The target is lipoyl synthase from an Actinomycetes bacterium.

Target sequence: MYAVITSVTRDDLDDGGALHFARTVRAIKNLNPDTRVECLIPDFGGNKESLEVLLSEDLDVLNHNIETVKANYGKARGSADYGRSLKLLSRTKEIKPDIYTKSGFMVGLGENREQIGELLEDLKESKVDIVTIGQYLSPSKDNIEVSKYYTPEEFAEIEESAKTTGFKAVAAGPFVRSSYGAELVLDKARGK

Starting minibinder sequence: RLTIRFPSGQTLAITGINDPDDDPDDDVEEVEQLDENTVRVKFKDGTEITVIDHPDGVIEVKLN

Here is the predicted structure of the unmutated complex.
């Protein structure tokens, strides 16, 4: 069995919600010892102690989405920071070298292929193992408009670029999201 | 403890989140089935999770 723990952003908590994630990992593992557990986490405001608390638990995959290319990180509304997200991913490997790390982003937000390549290199430099790449679809008119719908052929090219960068597993496609097929993607990363 | 069983045949056993090493028998206050693949659990300490069985076999545990 494969469980993914998700949360709303908890900027109202000093630890960003890390203790809640950690306790939930333990609650699941105590009663379901053969279950693999992935945590899809926010950046915890860059708090290293929060990350350490979570990584002290029997977590199989740490997932933190980079969301978009560097150039698209606009004015922070108290949450998003490109450098902080990369630092979280790299610190995870420093703290727990054997854990699998996962990140994902969406295309169609005005980026070009060079910017996608730079993001892939930044993720690789942060020691990310698994990358997911999907198509941005605007949730409402109040959100950023889709700048481009990538074709299946363009997704195949982006996927090939990601594989050439050297990640352990890549999933790219218009309907790919971070948790989609998570067990199969982890098995590929492990060489199964 | 609570054991959730979905139509897919997948099951998840869960205990109180704030003290997961404690006796699980009395931790659950409320269980609400939101649809056939989605269950909301409220624990006596006020914590709440939503458990979702996805078509690809992933169980999502959403923290509130």
């Amino acid at each position: 069995m494969y469980a993914v723990i998700t949360s709303v952003t908890r900027d109202d908590l000093d630890d960003g919600g890390a203790l809640h994630f950690a306790r939930t990992v333990r609650a699941i593992k105590n009663l379901n010892p053969d279950t693999r557990v992935e945590c899809l986490i926010p950046d915890f405001g860059g708090n290293k102690e929060s990350l350490e608390v979570l990584l002290s638990e029997d977590l199989d995959v740490l997932n933190h989405n980079i969301e978009t290319v560097k150039a698209n990180y606009g004015k922070a509304r108290g949450s998003a920071d490109y450098g902080r997200s990369l630092k979280l991913l790299s610190r995870t490997k420093e703290i727990k070298p054997d854990i699998y790390t996962k990140s994902g982003f969406m295309v169609g937000l005005g980026e070009n292929r060079e910017q996608i390549g730079e993001l892939l290199e930044d993720l690789k430099e942060s020691k990310v193992d698994i990358v997911t790449i999907g198509q941005y679809l605007s949730p409402s008119k109040d959100n950023i408009e889709v700048s481009k719908y990538y074709t299946p052929e363009e997704f195949a090219e982006i996927e090939e670029s990601a594989k050439t960068t050297g990640f352990k597993a890549v999933a790219a496609g218009p309907f790919v999201r971070s948790s989609y097929g998570a067990e199969l993607v982890l098995d590929k990363a492990r060489g199964k | 403890r609570l054991t959730i069983r979905f139509p897919s045949g997948q099951t998840l056993a869960i205990t109180g989140i704030n003290d997961p090493d404690d006796d699980p028998d009395d931790d659950v206050e409320e269980v609400e089935q939101l649809d056939e693949n989605t269950v909301r659990v409220k624990f006596k300490d006020g914590t709440e999770i939503t458990v979702i069985d996805h078509p690809d076999g992933v169980i999502e545990v959403k923290l509130n």

All structures and effects on binding here are computed, and none has been tested by experiment.

## Round 1: N18Q/V58W/I59V

With N18Q/V58W/I59V, predicted affinity falls relative to the starting design. In a binder loop, N18 hydrogen-bonds to target R23, whereas Q18 only grazes it. On binder strand 6, W58 reaches beyond target V4 to Y2 and S179, and V59 preserves the backbone pairing with target Y2 and V4. The lost hydrogen bonds, including one from binder D56 to target G181, may outweigh the added packing, but the replacements cannot be judged separately.

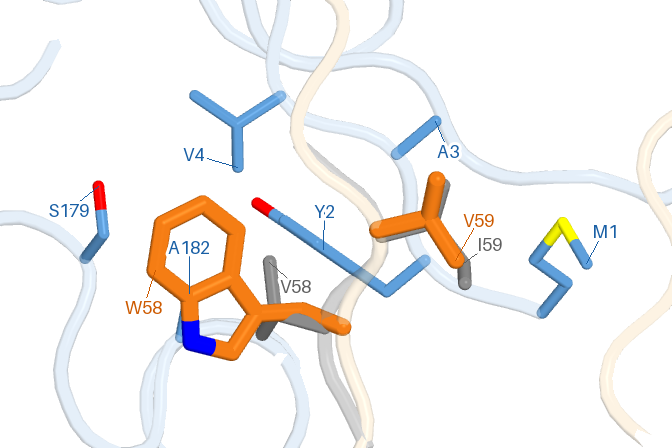
I59V and V58W near target M1, Y2, V4 and S179, with old side chains gray, new ones orange and target residues blue. Throughout, dashed lines are the polar contacts of just the one model drawn; the text counts only contacts that most of the models share.

## Round 2: L63I

L63I improves predicted binding and becomes the running best. On strand 6, L63 lies against target I5, S7, H20, F21 and T24 and pairs its backbone with T6. Isoleucine gives up F21 but keeps the rest, and its backbone adds hydrogen bonds to target S7 and V8. Side chains branched at the beta carbon suit extended strands, which may explain the longer pairing. Elsewhere, binder I17 gains target H20, while binder N18 loses its backbone bond to target R23.

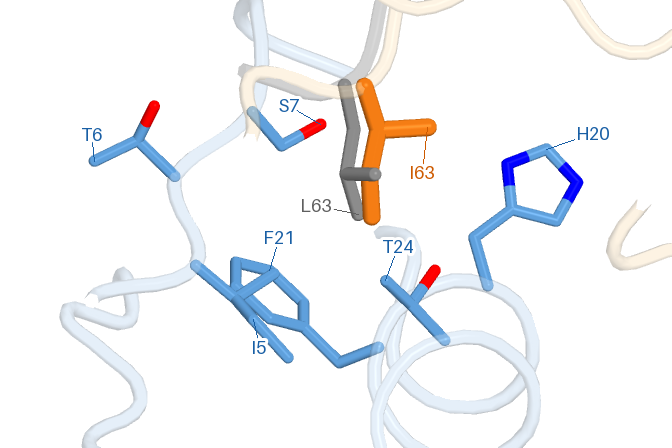
L63I among target I5, T6, S7, H20, F21 and T24.

## Round 3: L12V

The calculation strongly disfavors L12V. On binder strand 2, leucine only brushes target M1 and N32, and valine brushes M1 alone. Binder I17 loses target H20, and I63 trades target T24 for F21. The faint contacts at position 12 do not explain so large a penalty.

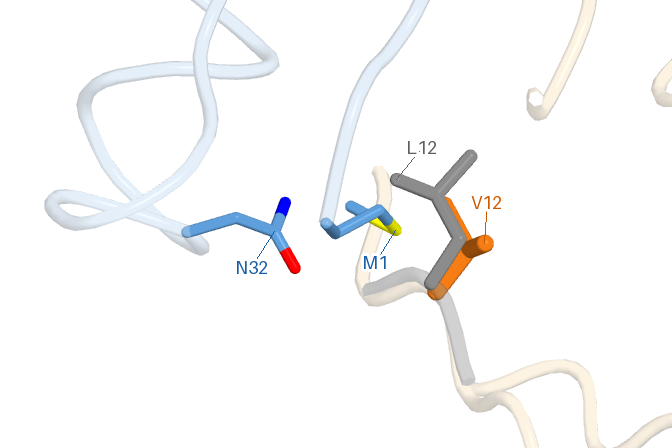
L12V beside target M1 and N32.

## Round 4: L12Q

L12Q comes out far behind in the prediction. Glutamine retains only a marginal contact with target M1. The neighboring binder A13 loses its backbone hydrogen bond to target N32, and I17 loses target H20 and R23. Since both a smaller and a polar side chain fare poorly, leucine's size and hydrophobicity may help position this part of the binder.

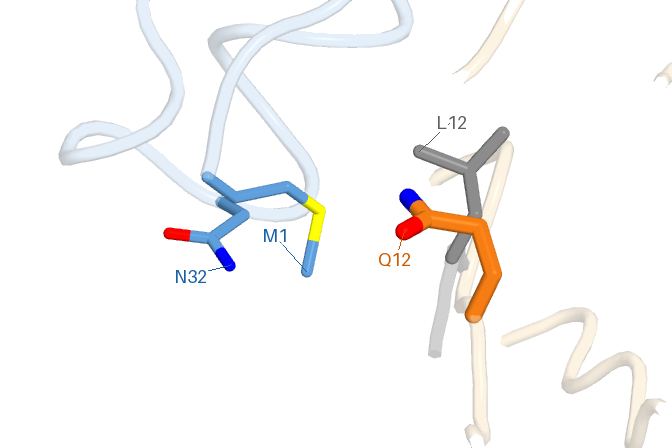
L12Q beside target M1 and N32.

## Round 5: Q10Y

Predicted affinity falls sharply with Q10Y. Binder Q10, on strand 2, skims target M1, while the bulkier tyrosine finds no lasting partner. Binder I14 gains target I28 and T15 forms a backbone bond with target A27, but I17 loses target H20 and I63 exchanges target T24 for F21. These mixed shifts offer no clear cause.

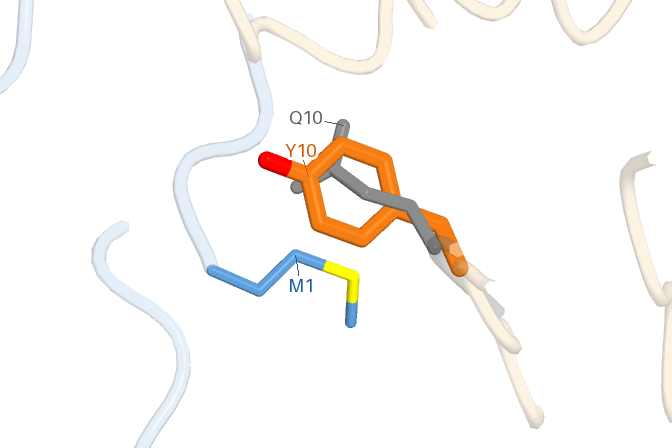
Q10Y near target M1.

## Round 6: Q10M/D21N/E60N

Q10M/D21N/E60N is expected to hurt greatly. Beforehand, binder Q10 hardly meets the target, loop residue D21 has no stable contact, and E60 on strand 6 both touches and hydrogen-bonds to target T6. The variant cannot be placed reliably on the target, so its new contacts are unknown and no single replacement can be blamed.

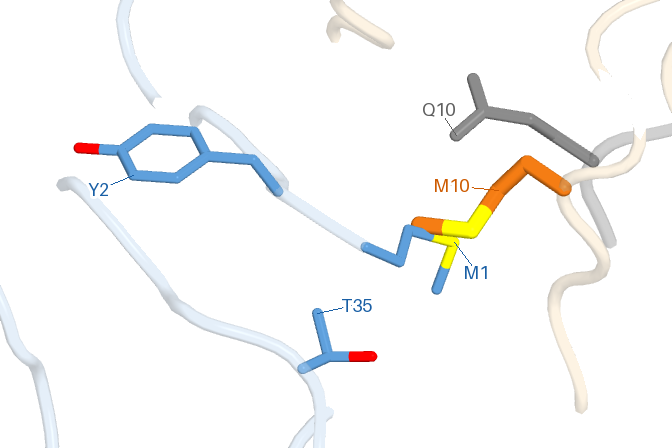
Q10M near target M1, Y2 and T35, with the variant superimposed on the earlier design's pose.

## Round 7: R1E/L12H/D21P

Predicted binding is greatly reduced by R1E/L12H/D21P. At the binder's N-terminus, R1 rests against target L31, a contact the shorter glutamate lacks. H12 loses leucine's faint contacts, and P21, like D21, has no steady partner. The result fits the earlier penalties for replacing L12, although the other two replacements may contribute.

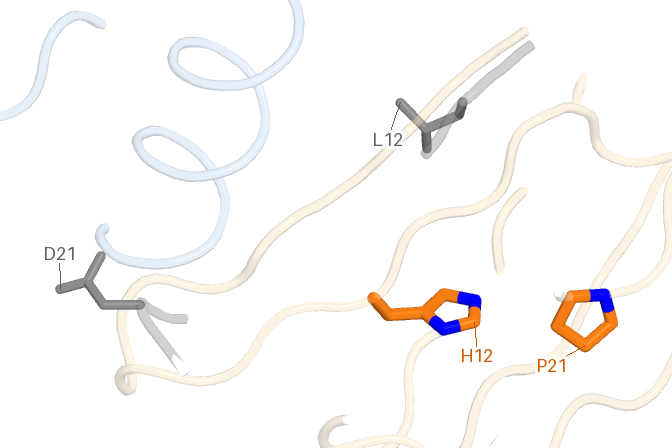
L12H and D21P, with the old binder superimposed on the new pose and no target residue near enough to draw.

## Round 8: I17F/D21E/I63T

I17F/D21E/I63T is heavily disfavored by the calculation. Binder loop residue I17 lies along target H20, R23 and T24, whereas phenylalanine meets R23 and A27. Position 21 still has no stable contact. T63 keeps isoleucine's backbone hydrogen bonds but loses its packing against target I5, H20 and T24. Threonine is also beta-branched, but smaller and polar, so strand pairing may be insufficient without hydrophobic bulk. This round does not isolate that effect.

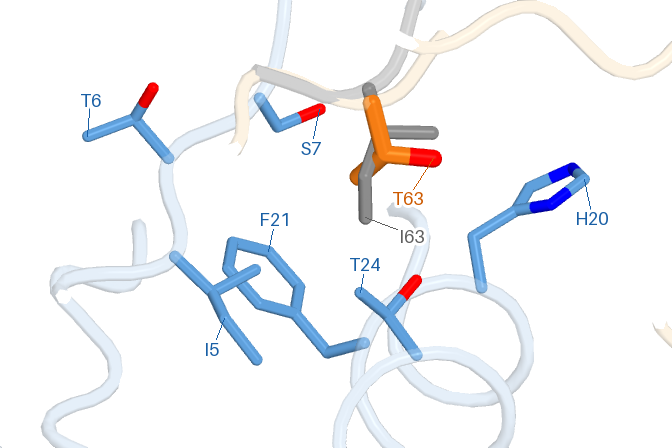
I63T among target I5, T6, S7, H20, F21 and T24.

## Round 9: I17D

I17D comes out behind in the prediction. Isoleucine's contacts with the target helix at H20, R23 and T24 disappear, and aspartate forms no lasting replacement for them, even with the positively charged R23. This patch appears to prefer nonpolar packing to a complementary charge.

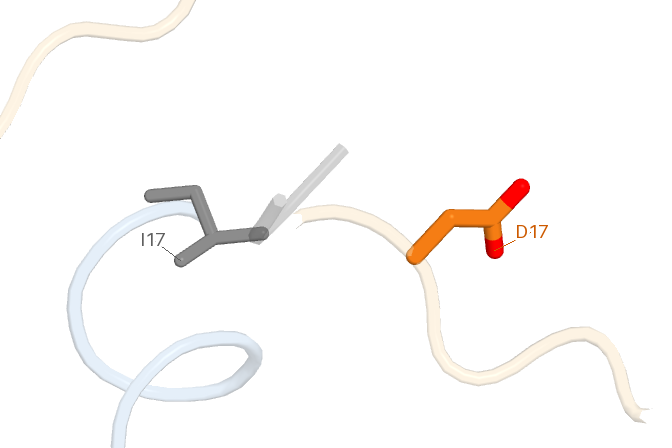
I17D, with the old binder overlaid on the new pose and no target residue close enough to show.

## Round 10: A13G

Predicted binding is reduced by A13G. On binder strand 2, alanine touches target L31 and hydrogen-bonds through its backbone to target N32. Glycine keeps the bond but loses the L31 contact. The missing methyl group probably matters, and glycine's flexibility may also loosen the strand.

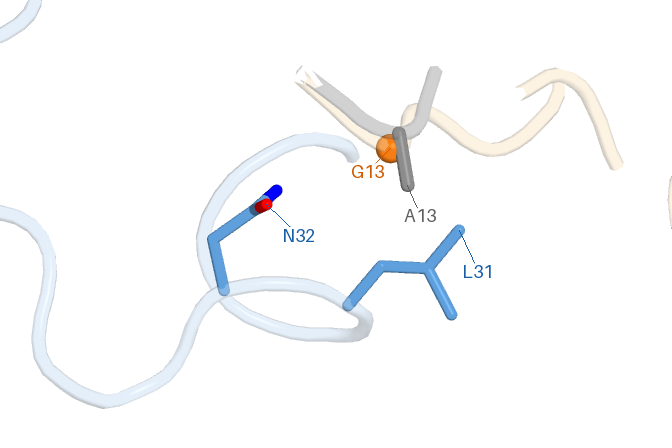
A13G beside target L31 and N32.

## Round 11: Q10R/N18V/N64R

Q10R/N18V/N64R is expected to hurt. Binder position 10 loses its slight touch on target M1, V18 gains a backbone hydrogen bond to target R23, and the terminal R64, like N64, only grazes target V8 and R10. The cost may be indirect, since binder I17 loses target H20 and R23, and I63 loses its backbone bond to target S7.

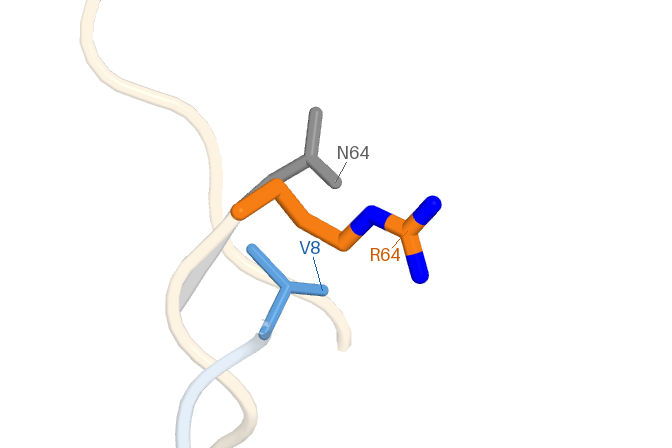
N64R near target V8.

## Round 12: T15R/D56N/V61I

Predicted affinity rises with T15R/D56N/V61I, and all three join L63I in the running best. In a binder loop, T15 contacts target L31, and the longer arginine reaches A27 as well. In another loop, N56 gives up aspartate's hydrogen bond to the backbone of target G181. On strand 6, I61 keeps valine's pairing with target V4 and T6 and its contact with I28, and with one more carbon it also meets I5. Broader packing plausibly outweighs the lost bond, though the gain belongs to the set.

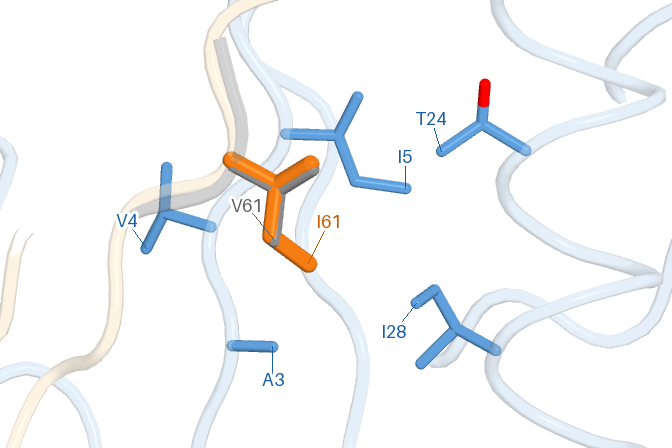
V61I among target A3, V4, I5, T24 and I28.

## Round 13: I17K/V58T/I63L

I17K/V58T/I63L lands far behind the new running best in the prediction. K17 loses isoleucine's contacts with target H20 and R23, perhaps because its positive charge sits poorly beside arginine. T58 still touches target V4. L63 adds target F21 and T24 but forfeits the backbone bonds to S7 and V8, consistent with round 2.

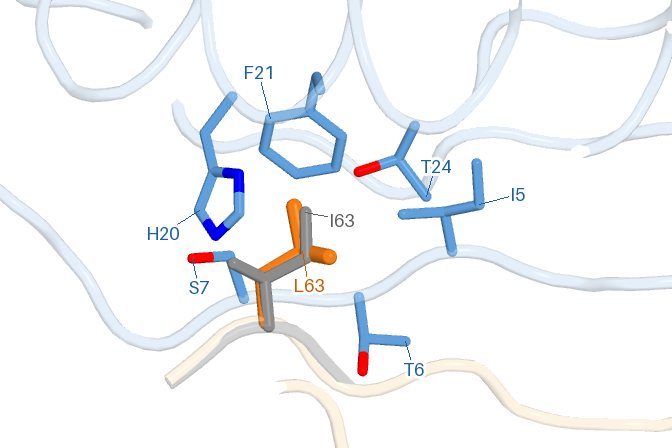
I63L among target I5, T6, S7, H20, F21 and T24.

## Round 14: N18W

N18W greatly reduces predicted binding. Binder N18 lightly touches target H20 and R23, whereas tryptophan leans against R23. Binder L12 gains target I28, but I17 loses target H20. The large ring may disturb the loop's fit, although these contacts do not fully explain the size of the drop.

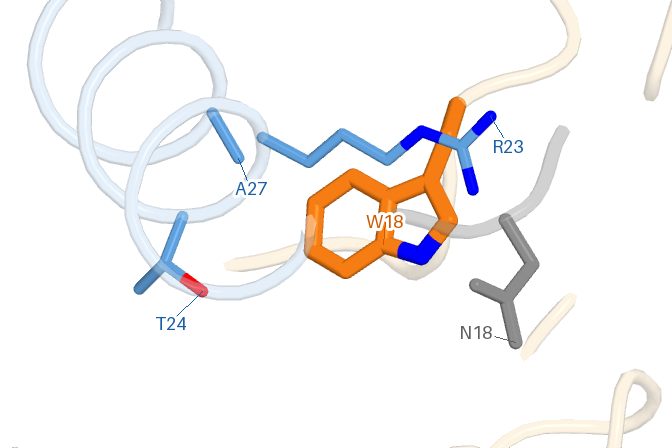
N18W near target R23, T24 and A27, with the old binder superimposed on the new pose.

## Round 15: I17K/V58T/I61V

With I17K/V58T/I61V, predicted affinity falls steeply. K17 again loses target H20 and R23, T58 retains target V4, and V61 keeps its backbone pairing but no longer reaches target I5. This round shares I17K/V58T with round 13, which casts suspicion on that pair. The lost contacts and the result for I17D point more toward lysine.

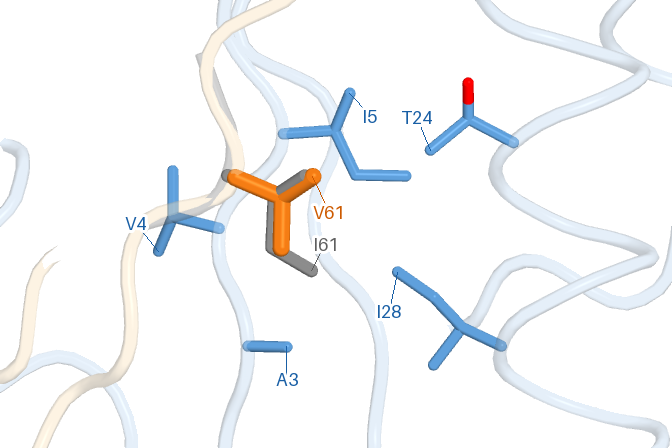
I61V among target A3, V4, I5, T24 and I28.

## The final design and what the target favors

The best design overall comes from round 12. It carries T15R/D56N/V61I/I63 in place of the starting T15, D56, V61 and L63, and its predicted binding is far better than at the start, with a confidently modeled interface.

Final sequence: RLTIRFPSGQTLAIRGINDPDDDPDDDVEEVEQLDENTVRVKFKDGTEITVIDHPNGVIEIKIN

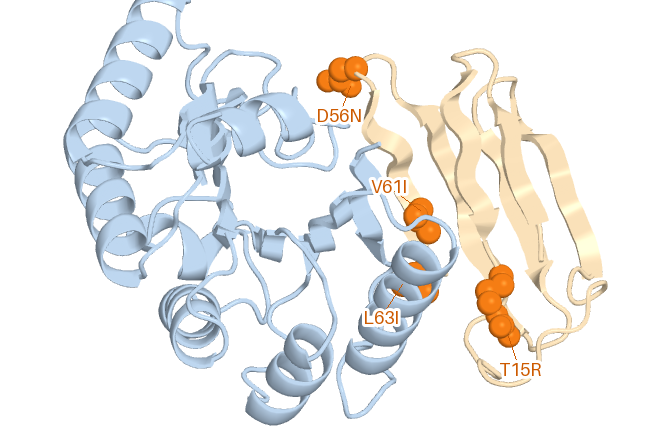
The final complex, with the target pale blue, the binder pale orange and side chains that differ from the start as orange spheres.

The predictions favor a binder strand that pairs with target Y2, V4, T6 and V8 through the backbones of positions 59, 61 and 63. Hydrophobic, beta-branched side chains suit this strand. The evidence is clearest for I63, while I61 is favored as part of a set. Alongside them, binder V58 covers target V4, and E60 hydrogen-bonds to target T6.

Against the target helix, the calculation favors nonpolar contact: binder I17 on target H20 and R23, A13 on target L31, and the long side chains of R1 and R15 around that same leucine. It also favors keeping binder L12 and Q10, despite their faint contacts. Charge at binder position 17, glycine at 13 and tryptophan at 18 are expected to hurt, as possibly is a polar side chain at 63.